The target was a DUF6876 domain-containing protein from Pseudomonadota, possibly one domain of it: MDSSQLKHNMAQFTGTENYYRHVLSRMKYTDGVQFFAENAGGGAYWFLDIVGTELIEIQQSQPFISIKLRAQDNKADISATDGNDSPLYKRHIEFTDCPDGVWEFYLIDGIMLLTREY

The starting binder was a nanobody, numbered sequentially along its chain: QVQLQESGGGLVQAGGSLRLSCAASGTSLLLSANGWYRQAPGKQREWVAGIKFGAPPNYADFVKGRFTISRDNAKNTVFLQMNSLKPEDTAVYYCNRKHLVLKSAESPWGKGTQVTVSS

Structure prediction before any mutation:
Amino acid sequence: MDSSQLKHNMAQFTGTENYYRHVLSRMKYTDGVQFFAENAGGGAYWFLDIVGTELIEIQQSQPFISIKLRAQDNKADISATDGNDSPLYKRHIEFTDCPDGVWEFYLIDGIMLLTREY
Amino acid sequence: QVQLQESGGGLVQAGGSLRLSCAASGTSLLLSANGWYRQAPGKQREWVAGIKFGAPPNYADFVKGRFTISRDNAKNTVFLQMNSLKPEDTAVYYCNRKHLVLKSAESPWGKGTQVTVSS
């Protein structure tokens, strides 16, 4: 699914019917995040793994985390801020098949969701 | 299941103050929109004030400037500070917590807390 198709389909998620349990952590995620994980490139569960293992641990001191995945030319940068744009996390990804674009998420109270689902 | 418990009501003279509390278990304040409502005998329940993360509090015109809604995320509690109370403010006050993300989540009402303002 290309970037334009993925963005179009992700815009359909304005809330969630279900939560799903992340395999490697206590994190839960929404219908929209599951769709991204299944359809971004060959799959983006590697991204959920990073959020669920590295960002979830700061949730206790930072209950609201804004996350951006900036993908371009088969590389990506992950950044996270608190609710006031203060930086919390940054990581470079040397290789990914995630479609080009800026993909935006929240991590709130241990739940990963699309910003449009909030 | 979310359970809500209102407290802080009572009898007060006109011009007085009360502070209502709404404690909840289950849904975090960050995943919900929280509101205070009131219902006087023989009238429909009406919205009083609302609060959610990332937005300024909002108030009904009839209480603006007299009431203040606030929250304590650590205690999972929402408050309504009521100042300059009038006999017209006499009602049962209810809090309500609406889930912002989970579409099928229930938004139950608590038992309410009685506020009586004598003239």

The site combined a hydrophobic patch, including the target's Pro63, Phe64, Ile108, Leu113 and Tyr118, with a loop running from Gly15 to Tyr19. The binder's CDR1 and CDR2 loops met the patch, while CDR3 reached both regions and formed backbone hydrogen bonds with the target's Thr16.

Every structure here was computed, and every binding outcome is a prediction from those models, not a measurement. Each variant was compared with the template, the best design up to that point. Mutated residues are always the binder's, and the partners they touch are the target's.

## Variant 1

We begin in CDR2 with Phe53→Met, at a residue that rested against Phe64. Predicted affinity was higher, and this became the template.

Methionine touched both Pro63 and Phe64, and its backbone hydrogen-bonded to Tyr118. The binder's Leu31 gained Ile111, while its Leu30 lost Pro63, Ile108 and a hydrogen bond to Tyr118. A flexible hydrophobic chain may have fitted this surface better than a rigid ring.

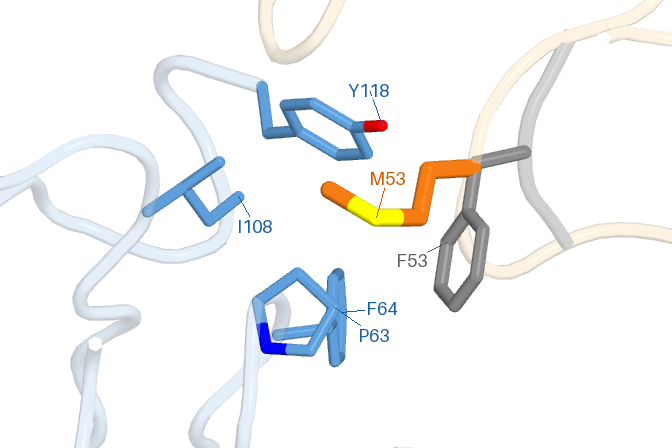
Phe53→Met beside Pro63, Phe64, Ile108 and Tyr118, with the old side chain gray, the new one orange and target residues blue. In every panel, a dashed line is a polar contact in that particular model; a bond that most other predictions lack is treated as absent in the text.

## Variant 2

Next came Lys52→Arg, where the CDR2 lysine only grazed Tyr118. The variant had lower predicted affinity.

It gave no reliable binding arrangement, so the cause is unclear. Keeping the positive charge was not enough in this background.

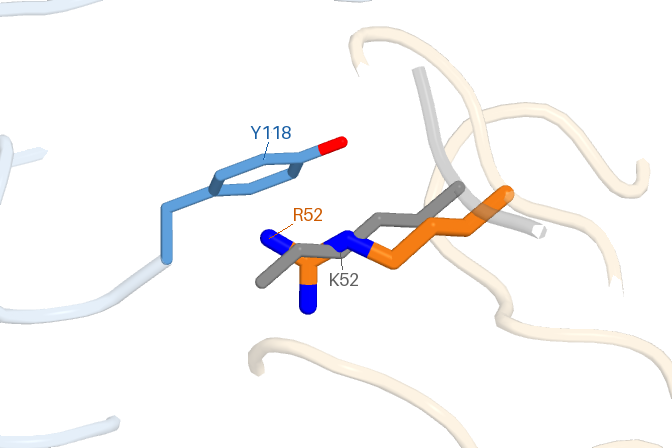
Lys52→Arg near the target's Tyr118.

## Variant 3

This variant combined Leu30→Ile, Gly54→Leu, Leu100→Phe and Ser104→Arg. Leu30 lay against Asp109, Gly54 brushed Phe64, Leu100 rested on Tyr118, and Ser104 had no steady partner. Predicted affinity fell sharply.

The binder could not be placed with confidence. With all three CDRs changed at once, no single mutation could be blamed.

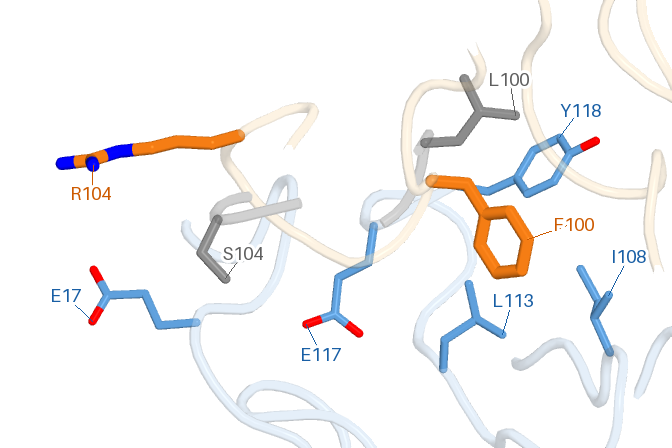
Leu100→Phe and Ser104→Arg with the target's Glu17, Ile108, Leu113, Glu117 and Tyr118.

## Variant 4

Here Asn34→Thr was paired with Gly54→Leu. Asn34, in CDR1, made no lasting contact, and Gly54 only skimmed Phe64. Together they raised predicted affinity, and both entered the template.

Leu54 now lay against Phe64, Tyr106 and Tyr118, although the binder's Met53 lost Pro63. Thr34 stayed clear of the target. Leucine plausibly covered aromatic surface that glycine, lacking a side chain, had left open, but the two mutations were not separated.

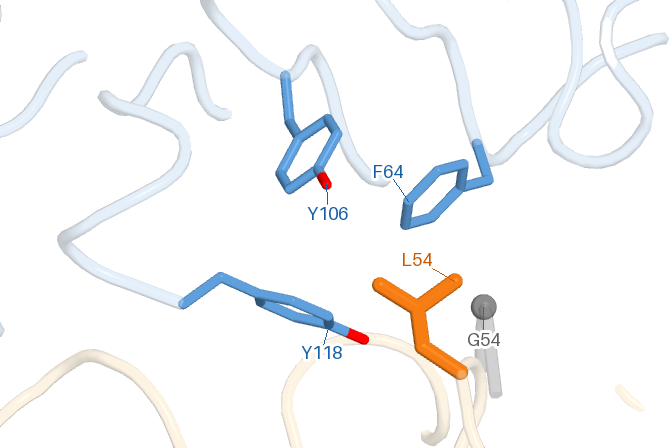
Gly54→Leu among the target's Phe64, Tyr106 and Tyr118.

## Variant 5

Leu54→Val was joined by Leu100→Trp, Val101→Pro and Leu102→Phe in CDR3. Leu54 touched its aromatic partners, Leu100 touched Tyr118, and Leu102 touched Thr16 and Tyr19. Val101 sat on Leu113 and Tyr118 and paired its backbone with Thr16. Predicted affinity was much lower.

No convincing complex emerged. Proline restricts the backbone and has no amide hydrogen, so it may have disrupted the pairing with Thr16, though the other mutations could also have contributed.

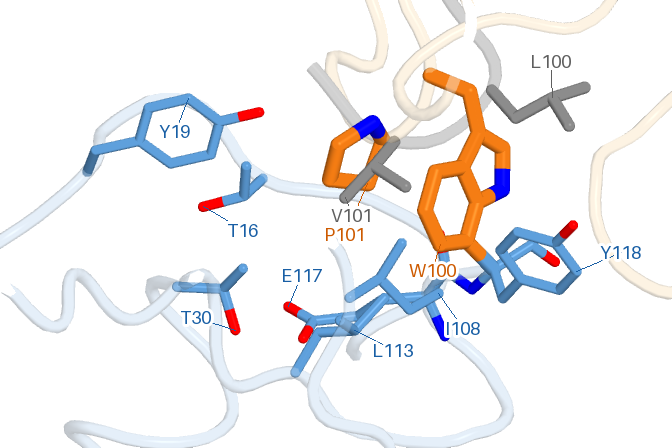
Val101→Pro and Leu100→Trp with the target's Thr16, Tyr19, Leu113, Tyr118 and neighbors.

## Variant 6

Leu31→Trp and Leu54→Phe put rings in place of two leucines, the first touching Ile108 and Ile111, the second Phe64, Tyr106 and Tyr118. The result was a steep drop in predicted affinity.

The binder's position became uncertain. One or both rings may have been too bulky for spaces that suited leucine.

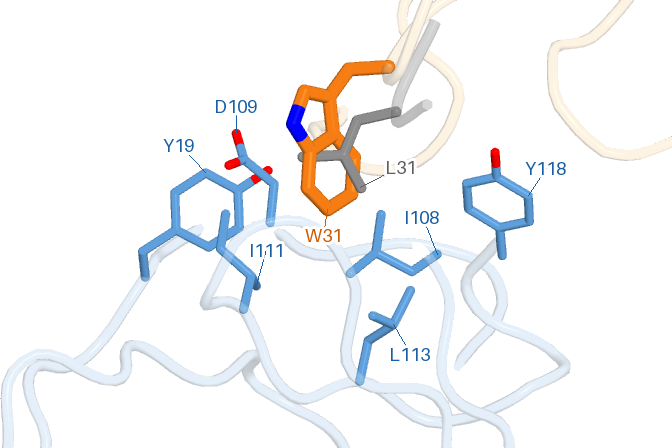
Leu31→Trp near the target's Ile108, Ile111, Leu113 and Tyr118.

## Variant 7

In CDR1, Ser28→Asn came with Ala33→Glu. Ser28 hydrogen-bonded to Asp109, while Ala33 had no regular partner. This pair had much lower predicted affinity.

Asn28 touched Asp109 without the hydrogen bond, and Glu33 found no steady contact. The lost bond or the added charge could have mattered, but this variant could not distinguish them.

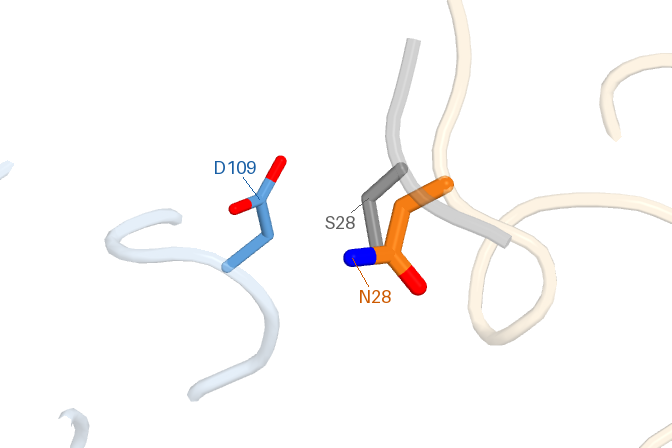
Ser28→Asn beside the target's Asp109.

## Variant 8

Leu30→Arg changed a CDR1 residue that, in this template, rested on Pro63 and hydrogen-bonded to Tyr118 through its backbone. Predicted affinity came out far lower.

There was no dependable model of the complex. A long, charged side chain was probably a poor match for this largely nonpolar spot.

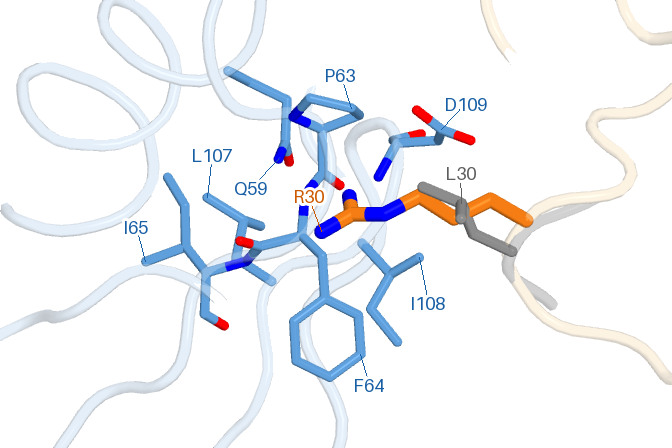
Leu30→Arg, laid onto the earlier design's pose, near the target's Pro63, Phe64, Ile108 and Asp109.

## Variant 9

Now Ser28→Asn was made alone, replacing the serine that hydrogen-bonded to Asp109. It lowered predicted affinity greatly.

Yet asparagine kept a hydrogen bond and also pressed against Asp109. The contacts did not explain the loss, and a broken bond was evidently not needed for it.

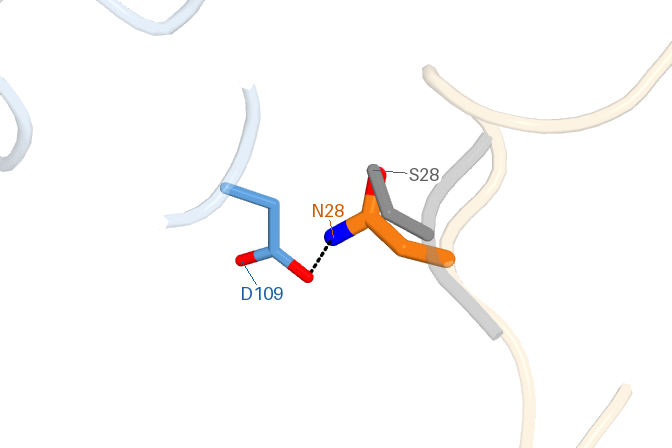
Ser28→Asn next to Asp109 of the target.

## Variant 10

Ser28→Asn was then combined with Asn58→Thr. Ser28 had its bond to Asp109, and Asn58, in CDR2, had no stable contact. Predicted affinity was lower than the template's.

Asn28 again touched and hydrogen-bonded to Asp109, while Thr58 stayed off the target. The loss was milder than with Ser28→Asn alone, for no reason visible in the contacts.

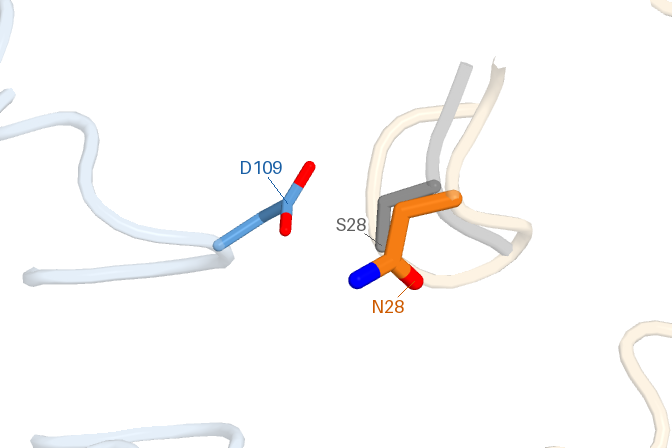
The target's Asp109 alongside Ser28→Asn.

## Variant 11

Ser28→Asn was next paired with Ser104→Gly, changing the partner of Asp109 and a CDR3 serine that just reached Glu17. Predicted affinity ended well below the template's.

Asn28 met Asp109 without a hydrogen bond, and Gly104 had no steady contact. The drop resembled that for Ser28→Asn alone, so glycine offered no evident compensation.

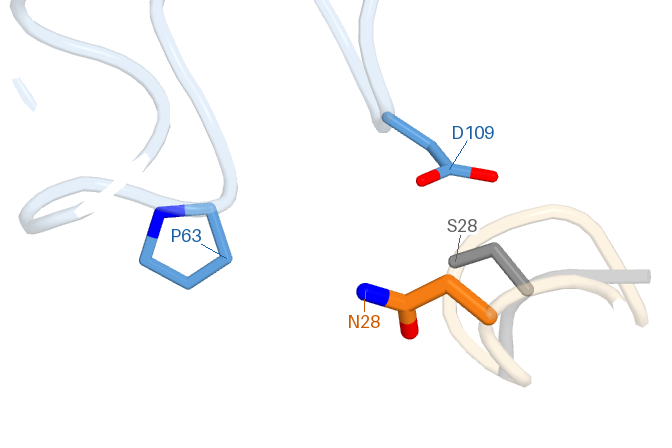
Ser28→Asn with the target's Pro63 and Asp109.

## Variant 12

This variant carried Ser28→Asn, Lys52→Arg, Ser104→Gly and Glu106→Pro. Ser28 bonded to Asp109 and Ser104 grazed Glu17, while Lys52 and Glu106 had no consistent partners. Predicted affinity rose, and all four were carried into the template.

Asn28 rested on Asp109, Arg52 brushed Tyr118, and neither Gly104 nor Pro106 held a contact. Elsewhere, the binder's Met53 came to lie against Tyr118 and its framework Asn73 against Pro63.

Only Arg52 and Pro106 distinguished this from variant 11, and Arg52 alone had lowered predicted affinity in an earlier template. Proline may have shaped CDR3 favorably, or the mutations may have worked only in combination. Neither idea was tested separately.

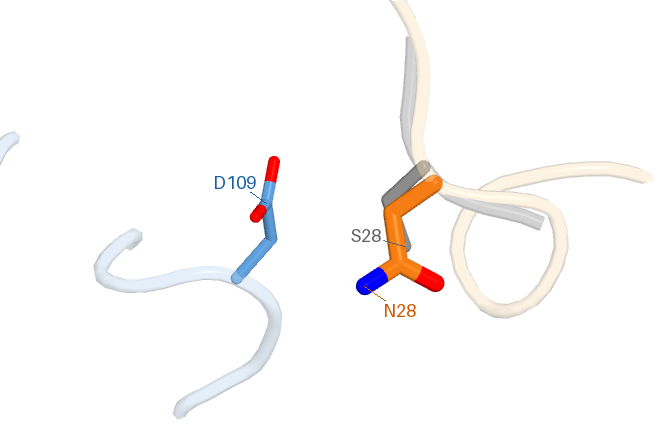
Ser28→Asn shown with the target's Asp109.

## Variant 13

Leu30→Asn replaced a leucine now lying on Pro63 and Ile108, with its backbone bonded to Tyr118. The variant showed far lower predicted affinity.

No trustworthy placement was found. Asparagine is close to leucine in size, so this result, together with the arginine one, suggested that the position needed a hydrophobic side chain.

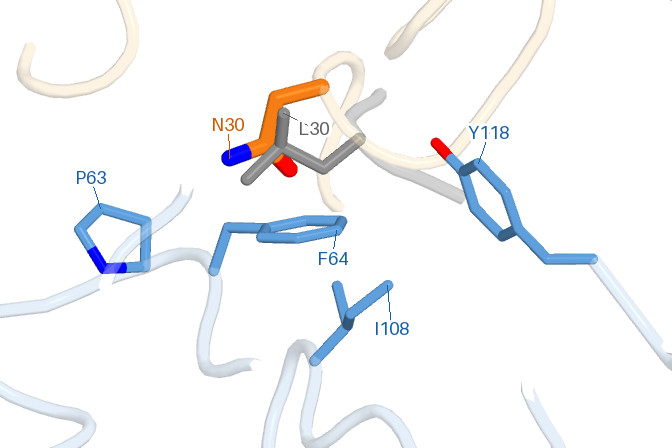
Leu30→Asn, laid onto the earlier design's pose, with the target's Pro63, Phe64, Ile108 and Tyr118.

## Variant 14

Back in CDR3, Leu102→Tyr changed a residue resting on Tyr19. Predicted affinity went down.

Tyrosine reached Thr16 and Glu17 as well as Tyr19, but the binder's Asn73 lost Pro63. The larger ring may have shifted the binder, so that wider local contact came at a cost elsewhere.

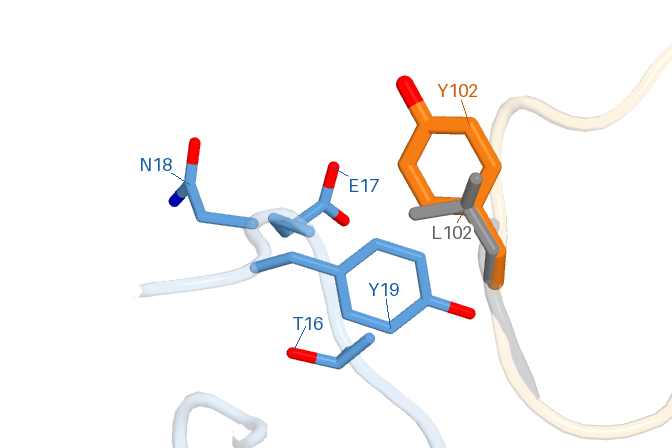
Leu102→Tyr beside the target's Thr16, Glu17, Asn18 and Tyr19.

## Variant 15

Asn28→His, Leu31→Val, Leu54→Asp and Lys103→His came together. Asn28 touched Asp109, Leu31 touched Ile108, and Leu54 touched Phe64 and Tyr106. Lys103 lay along Gly15, Thr16 and Glu17, with a backbone bond to Thr16 and a salt bridge to Glu17. A large fall in predicted affinity followed.

The complex could not be modeled confidently. Aspartate would put a charge against aromatic rings, and histidine, shorter than lysine and mostly neutral, would probably lose the salt bridge. Neither effect was isolated.

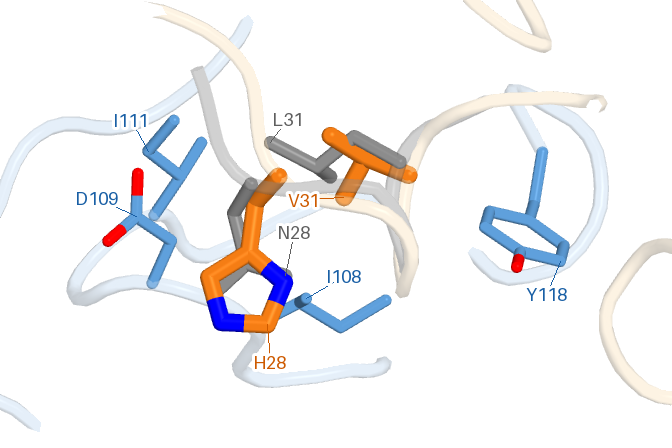
Leu31→Val and Asn28→His, laid onto the earlier design's pose, with the target's Ile108, Asp109, Ile111 and Tyr118.

## Variant 16

Here the mutations were Asn28→Ser, Leu30→Tyr, Leu100→Asp and Lys103→Gln. Asn28 met Asp109, Leu30 met Pro63, Ile108 and Tyr118, Leu100 met Tyr118, and Lys103 held the loop around Glu17. Predicted affinity was far below the template's.

The binder had no well-defined position. Charging position 100, neutralizing 103 and enlarging 30 were all plausible causes, so little could be learned about restoring serine at 28.

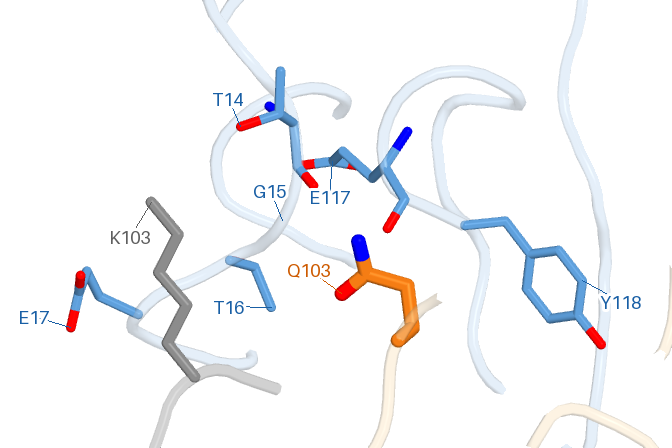
Lys103→Gln, laid onto the earlier design's pose, near the target's Gly15, Thr16, Glu17 and Glu117.

## Variant 17

Leu100→Phe, made alone, changed the CDR3 leucine that lay against Tyr118. Predicted affinity dropped steeply.

No reliable complex resulted. An aromatic ring might seem a natural partner for tyrosine, but the fit probably depended on leucine's size and shape. Tryptophan and aspartate here had also accompanied large losses, though among other mutations.

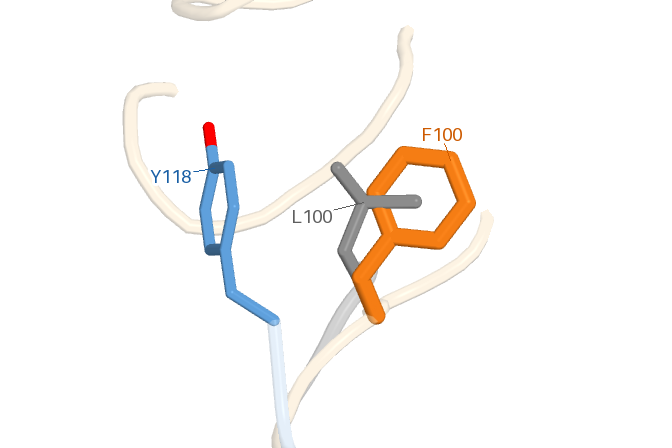
Leu100→Phe beside the target's Tyr118.

## What the predictions favor

The best design was variant 12: QVQLQESGGGLVQAGGSLRLSCAASGTNLLLSATGWYRQAPGKQREWVAGIRMLAPPNYADFVKGRFTISRDNAKNTVFLQMNSLKPEDTAVYYCNRKHLVLKGAPSPWGKGTQVTVSS

It carried Ser28→Asn, Asn34→Thr, Lys52→Arg, Phe53→Met, Gly54→Leu, Ser104→Gly and Glu106→Pro. Its predicted affinity was much higher than the starting binder's, although the modeled interface was only moderately confident.

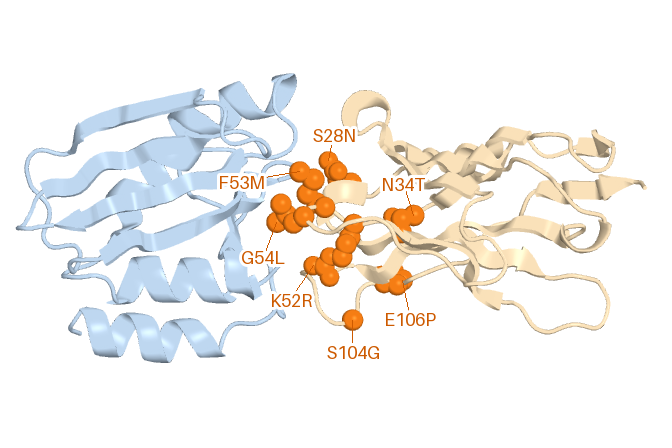
The whole final complex, with the target pale blue, the binder pale orange and side chains that differ from the start as orange spheres.

Against the hydrophobic patch, the predictions favored medium-sized, nonaromatic side chains. The binder's Leu30 covered Pro63 and Ile108, Leu31 met Ile108, Met53 met Phe64 and Tyr118, and Leu54 met Phe64 and Tyr106. In CDR3, Leu100 rested on Tyr118, and Val101 on Leu113 and Tyr118.

Along the target's loop, they favored backbone pairing from positions 101 and 103 to Thr16, leucine at 102 against Tyr19, and lysine at 103 beside Glu17, although that lysine was never changed alone. Asn28 and Arg52 were favored only in combination, alongside Gly104 and Pro106.

The clearest things to avoid were polar or charged residues at 30, phenylalanine at 100 and tyrosine at 102. With less certainty, the predictions also argued against rings at 31 and 54, acidic residues at 54 and 100, and proline at 101.